# Side-chain substitutions in a minibinder against an Elsinoe PWI domain-containing protein

The starting design is a helical minibinder of 88 residues that rests its first and third helices against a PWI domain-containing protein from Elsinoe. The target sequence may represent a single domain of that protein.

Starting design: MSKERKRLMGLIKLRFFKGLQILGKVAEKKNLSPEEYAKYANELIEIAEEAIEALEKAEEEDLKKVYDFYVKKFRDFEEFLLEIADSN

Target: MPPIITSVDQKLLRDTKFPAEFSRKVDTGKINVPVIKNWAAAEVSKLLGFEDDVVIGMLFDLLEGDKHPNIKVLQLQLTGFLGDDAKCFCQQLWNLCLSAQDSETGVPQQLLEAKKAELRQERV

Along binder helix 1, L8 and L11 meet the target's loop residue F50, while L11 and L14 together cover a hydrophobic patch formed by target V54, V55, M58 and F81. Binder K3 and R7 pair with target D85, and R15 and K18 face the acidic site at target D52 and D53. Further along, F17 and Q21 reach the target's N-terminal segment. Helix 3 places K64, Y67 and R75 along the target stretch from F50 to D53.

All structures and changes in binding described here are predictions, not measurements. Each variant is built on the working design, the best obtained up to that point, and is compared with it.

## 1. Y67→L

With Y67→L in helix 3, predicted binding is much weaker. The tyrosine lies against target F50 and hydrogen-bonds to target D52, whereas the variant cannot be placed reliably. Leucine has neither ring nor hydroxyl, and either loss could be responsible.

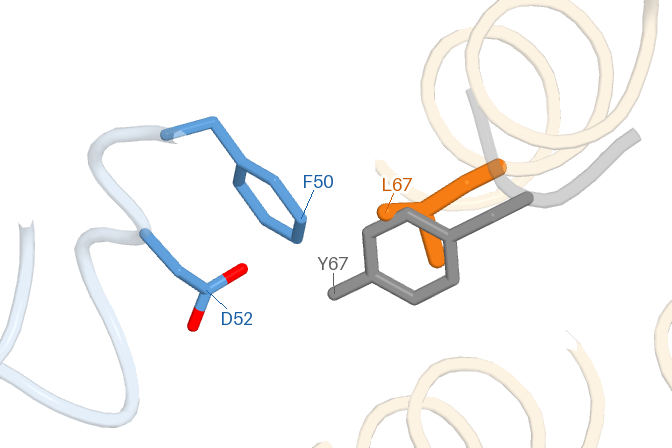
Y67→L beside target F50 and D52; in close-ups the old side chain is gray, the new one orange and target residues blue. These views use one predicted model apiece and draw its polar contacts as dashes; the description keeps to bonds found in a majority of the models.

## 2. L14→R

The L14→R variant is expected to be a weaker binder. Leucine sits among target V54, V55, M58 and F81, and with arginine no dependable binding arrangement emerges. A long, charged side chain is probably costly to bury in this nonpolar patch.

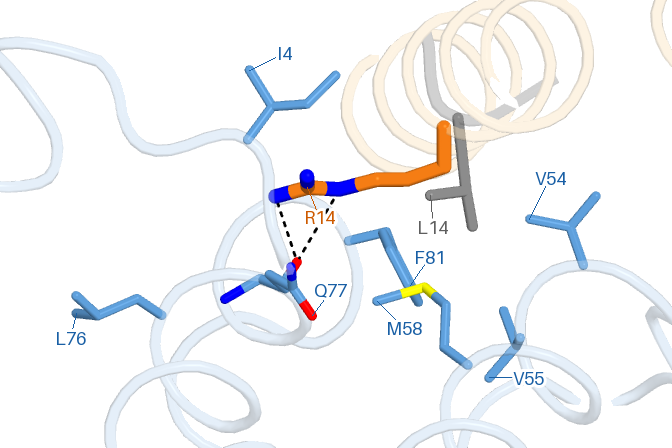
L14→R with target residues including V54, V55, M58 and F81.

## 3. R75→Y

R75→Y leaves predicted binding essentially unchanged. The salt bridge from helix 3 to target D53 disappears, and tyrosine finds no lasting partner, which suggests that this bridge contributes little. The working design keeps R75.

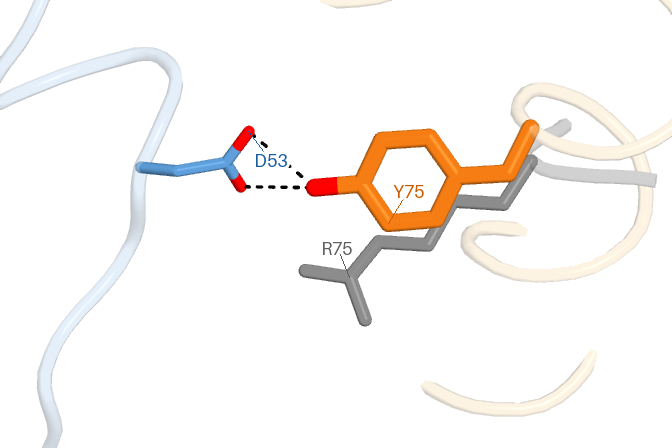
R75→Y near target D53.

## 4. K18→I/Y67→R

The pair K18→I/Y67→R is computed to be highly unfavorable. Originally, K18 pairs with target D53 and touches V54, while Y67 engages target F50 and D52. The variant's placement is too uncertain to assign new contacts. Losing the tyrosine may be enough to explain this, given variant 1, but the two effects cannot be separated.

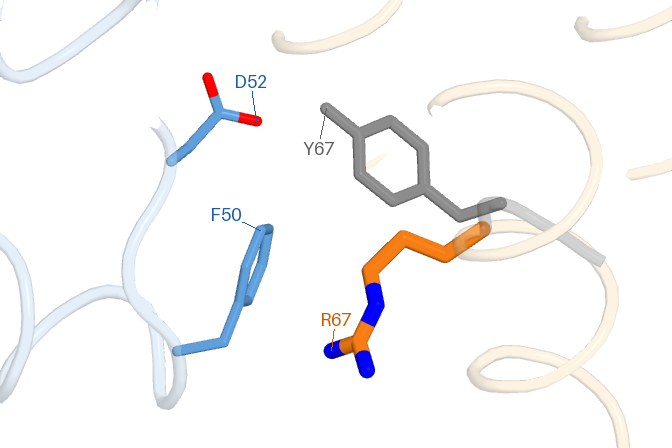
Y67→R beside target F50 and D52.

## 5. L14→I

Predicted binding is about the same after L14→I, and the substitution is not adopted. Isoleucine retains target V54 and F81 but no longer reaches V55 or M58. Set against arginine, this suggests that aliphatic character matters more here than leucine's exact shape.

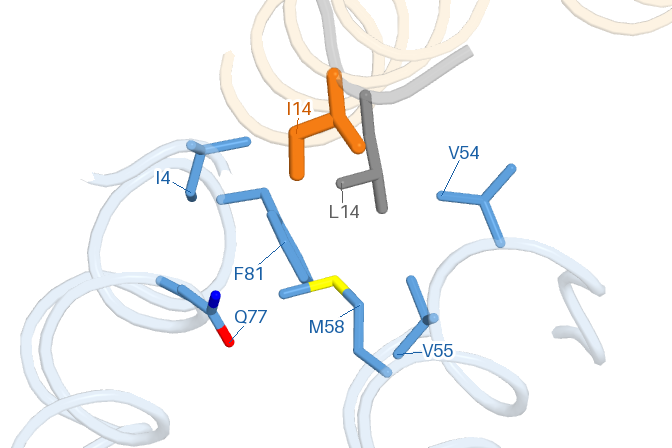
L14→I with target residues including V54, V55, M58 and F81.

## 6. R15→D/F17→M

The R15→D/F17→M variant is predicted to bind far more weakly. In the working design, R15 forms salt bridges with target D52 and D53 and leans on V54, and F17 touches target I4. The variant has no well-defined position on the target. Repulsion between the new aspartate and the acidic site is a plausible cause, although the methionine's share is unknown.

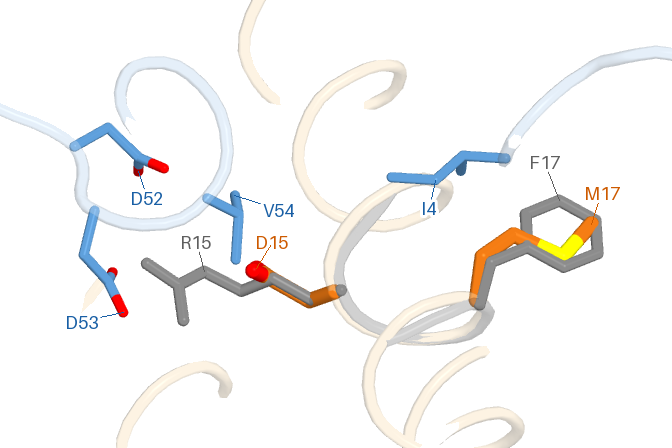
R15→D/F17→M laid onto the earlier design's pose, with target I4, D52, D53 and V54.

## 7. L8→F/F17→K

The L8→F/F17→K variant is predicted to bind more tightly and becomes the working design. F8 contacts target F50 as leucine did, K17 gives up the contact with target I4, and binder Y67 now also rests against target D52. A larger aromatic surface against F50 could explain the gain, though this comparison alone cannot credit either substitution.

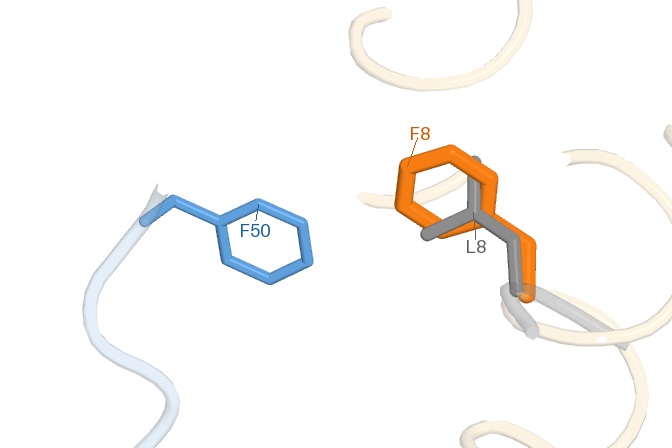
L8→F beside target F50.

## 8. L14→H

L14→H is computed to be strongly unfavorable. Leucine's fit among target V54, V55, M58 and F81 gives way to an unresolved binding mode. Histidine is much shorter than arginine, so polarity seems a likelier shared liability than length.

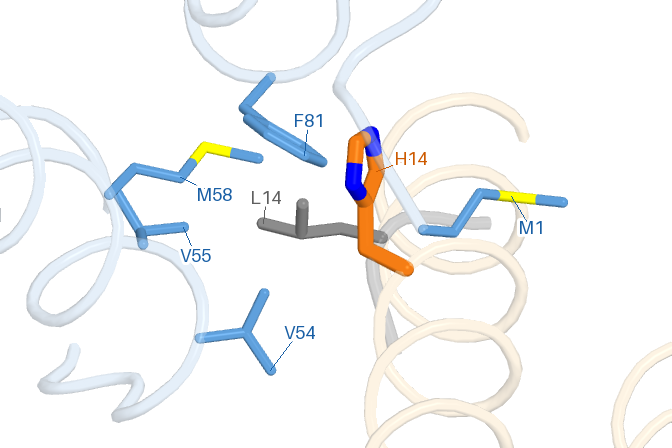
L14→H with target M1, V54, V55, M58 and F81.

## 9. R15→E

After R15→E, the design is expected to be a much weaker binder. Glutamate cannot reproduce arginine's salt bridges to target D52 and D53, and no reliable complex is obtained. Here the charge reversal stands alone, supporting the inference that this site repels acidic side chains.

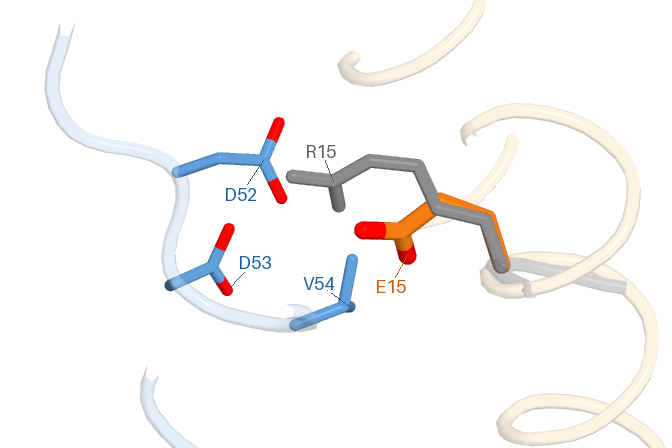
R15→E laid onto the earlier design's pose, with target D52, D53 and V54.

## 10. R15→N/K64→F

Predicted binding is weaker for R15→N/K64→F. Asparagine loses the bridges to target D52 and D53 and only grazes V54, while F64 maintains lysine's contact with target F50. Binder L11 also parts from F50, and Y67 no longer presses against D52. The missing bridges are a likely cause, but a cost from F64 cannot be excluded.

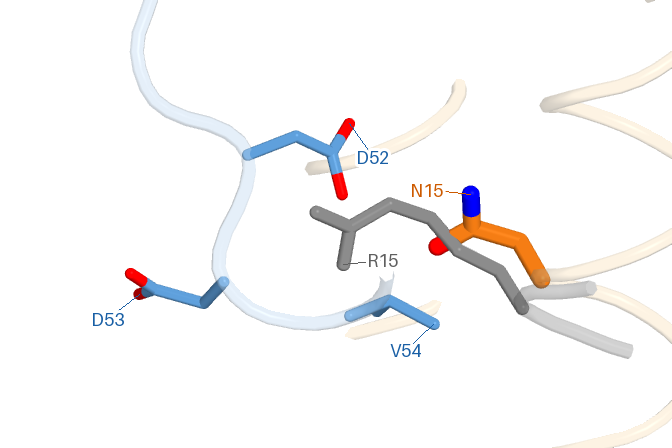
R15→N with target D52, D53 and V54.

## 11. K18→V

K18→V, in helix 1, is computed to be favorable and is carried forward. Valine keeps the contact with target V54 without the salt bridge to D53, and binder Y67 loses its packing against target D52. The contacts alone do not explain the gain. Possibly a compact nonpolar group suits V54 better than a flexible lysine that must shed water.

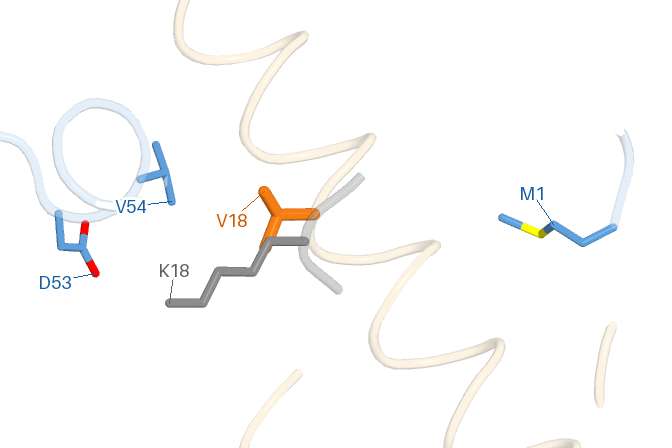
K18→V with target M1, D53 and V54.

## 12. Y67→D

The design carrying Y67→D is predicted to bind much more weakly. Tyrosine's contacts with target F50 and D52 have no identifiable replacement, since the variant's orientation is uncertain. Aspartate offers little surface to F50 and would presumably repel D52.

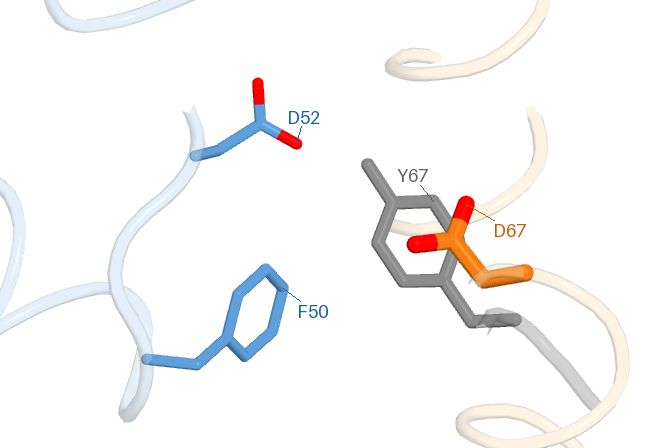
Y67→D beside target F50 and D52.

## 13. F8→L

The reversion F8→L makes predicted binding far weaker. Both side chains touch target F50, so the difference probably lies in how well they cover its ring. This variant isolates position 8 and shows that the predictions favor phenylalanine over leucine, at least with binder K17 and V18 present.

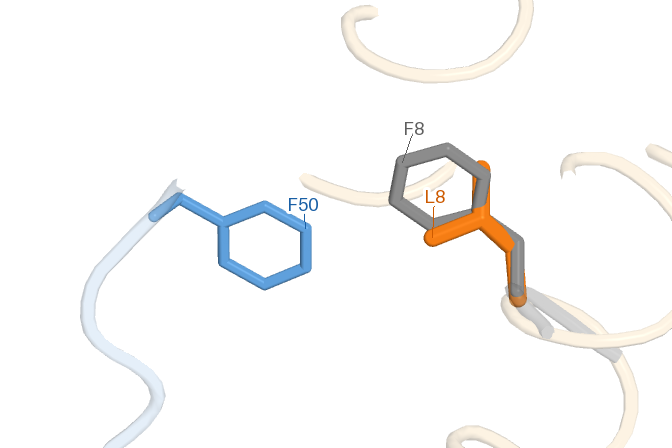
F8→L beside target F50.

## 14. R7→M

With R7→M, the design is expected to be a stronger binder, and it becomes the working design. From helix 1, arginine hydrogen-bonds to the backbone of target L47 and F81, contacts L48 and F81, and pairs with D85. Methionine gives up the polar interactions and nestles among target L48, F50 and F81, while binder L11 loses contact with F50. A flexible nonpolar chain appears to suit this hydrophobic cluster well enough to outweigh the lost bonds.

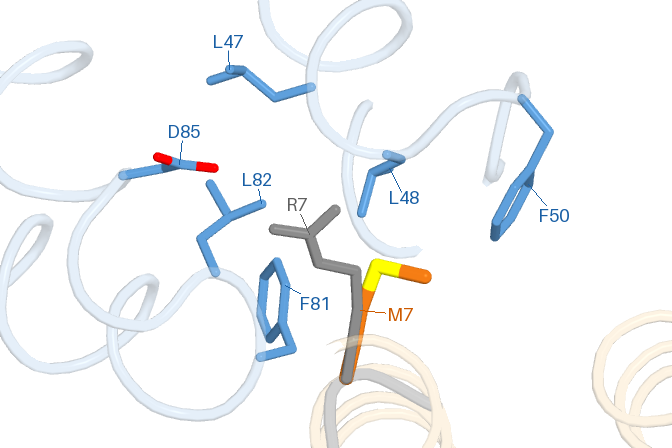
R7→M with target L47, L48, F50, F81, L82 and D85.

## 15. G10→K/K64→M

Together, G10→K/K64→M are computed to be very unfavorable. Beforehand, G10 lightly brushes target G80 and F81 and K64 lies against target F50; afterwards, the binder has no trustworthy placement. Lysine may not fit where glycine lets helix 1 approach closely, but neither substitution is tested alone.

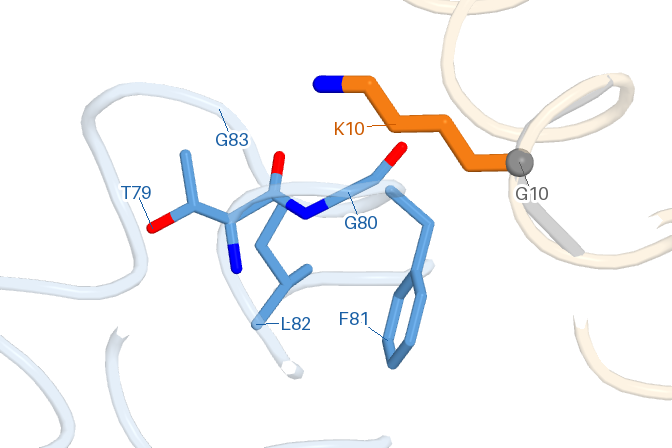
G10→K laid onto the earlier design's pose, with target T79 through G83.

## 16. F8→R

Predicted binding is much weaker with F8→R. Arginine only skims target F50, which phenylalanine covered. Binder K64 also loses F50, although L11 regains it. The result fits a preference for an aromatic partner at position 8.

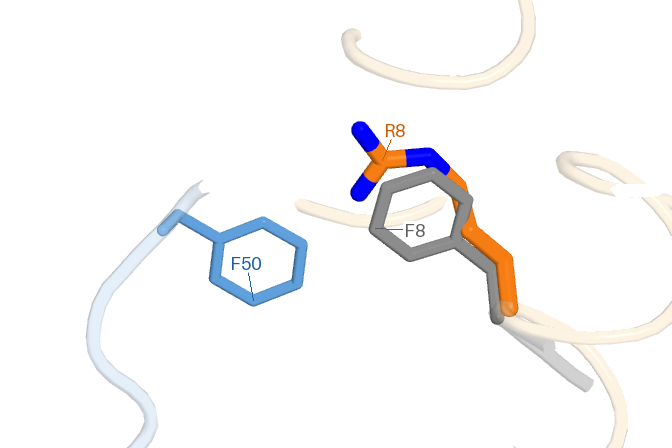
F8→R beside target F50.

## 17. Y67→K

Y67→K is expected to give a far weaker binder. Lysine still reaches target F50 but, despite its complementary charge, does not take over tyrosine's contacts with D52. Binder M7 and K64 lose F50, L11 switches from target F81 to F50, and Q21 gains a hydrogen bond to the backbone of target I5. Tyrosine may therefore help hold the surrounding interface in register.

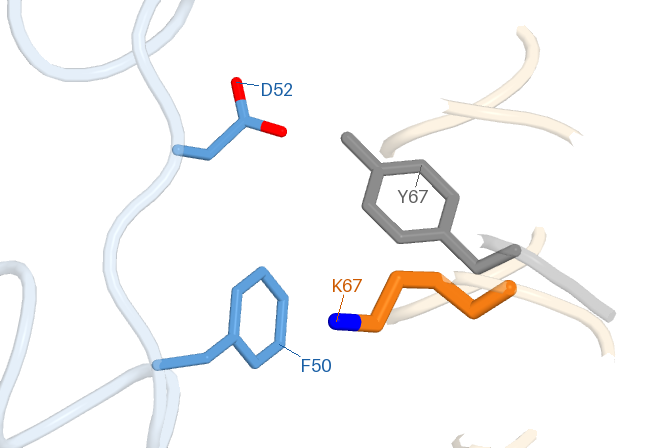
Y67→K beside target F50 and D52.

## 18. F8→W/Y67→R

The combination F8→W/Y67→R is predicted to bind more weakly. Tryptophan reaches target L48 as well as F50, while R67 keeps F50 but loses D52. The binder shifts, so that M7 leaves target L48 and F50, L11 trades target F81 for F50, and binder E78 approaches the like-charged target D53. These disruptions probably outweigh the added contact, and the effect of tryptophan alone remains unknown.

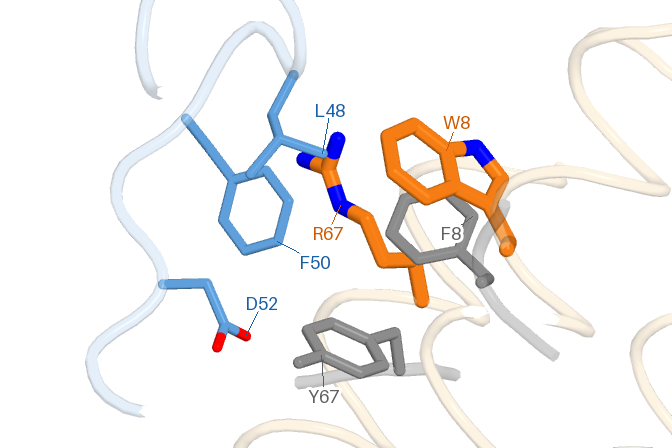
F8→W/Y67→R with target L48, F50 and D52.

## 19. R15→K

R15→K is computed to be unfavorable. The binder adopts a different pose, in which lysine hydrogen-bonds to target N38 in place of arginine's contacts with D52, D53 and V54. Positive charge alone seems insufficient, perhaps because arginine's broad guanidinium group is better able to span neighboring carboxylates.

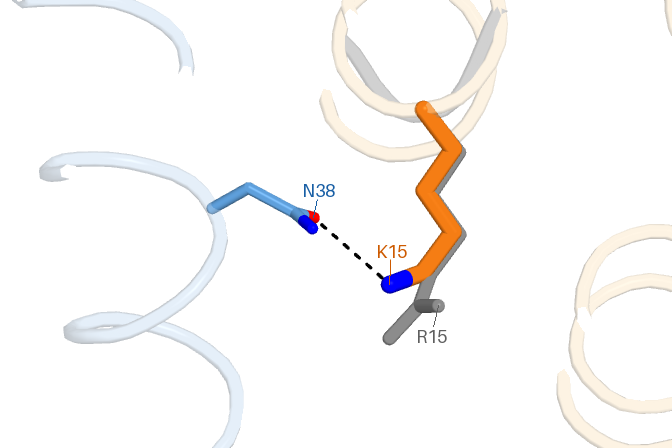
R15→K near target N38, with the old binder laid onto the new pose.

## The resulting design and the target's preferences

The best design is variant 14, which carries R7→M/L8→F/F17→K/K18→V. It is predicted to bind far more tightly than the starting design, and its interface is modelled with confidence.

Final design: MSKERKMFMGLIKLRFKVGLQILGKVAEKKNLSPEEYAKYANELIEIAEEAIEALEKAEEEDLKKVYDFYVKKFRDFEEFLLEIADSN

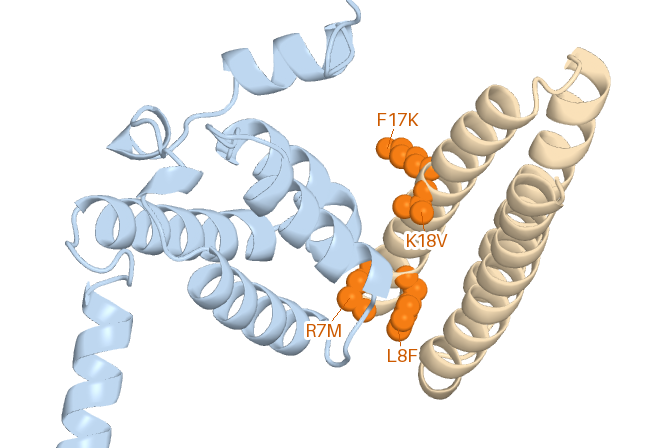
The final complex, with the target pale blue, the binder pale orange and side chains that differ from the start as orange spheres.

The predictions favor a binder that covers the target's hydrophobic surface with nonpolar side chains from helix 1. Methionine at position 7 suits target L48, F50 and F81, phenylalanine at 8 suits target F50, and valine at 18 suits target V54. Position 14 accepts leucine or isoleucine against target V54 and F81, with binder L11 alongside.

At the target's acidic site, the predictions favor arginine at binder position 15, bridging D52 and D53, and tyrosine at 67, linking F50 with D52. Other salt bridges appear dispensable: replacing binder R75 changes little, and the substitutions retained at 7 and 18 improve predicted binding while removing theirs.

The choices to avoid, on the same computed evidence, are arginine or histidine at 14, an acidic residue or even lysine at 15, leucine or arginine at 8, and aliphatic or charged replacements for Y67. Keeping glycine at binder position 10, close to target G80 and F81, also seems prudent, although that rests only on a double substitution.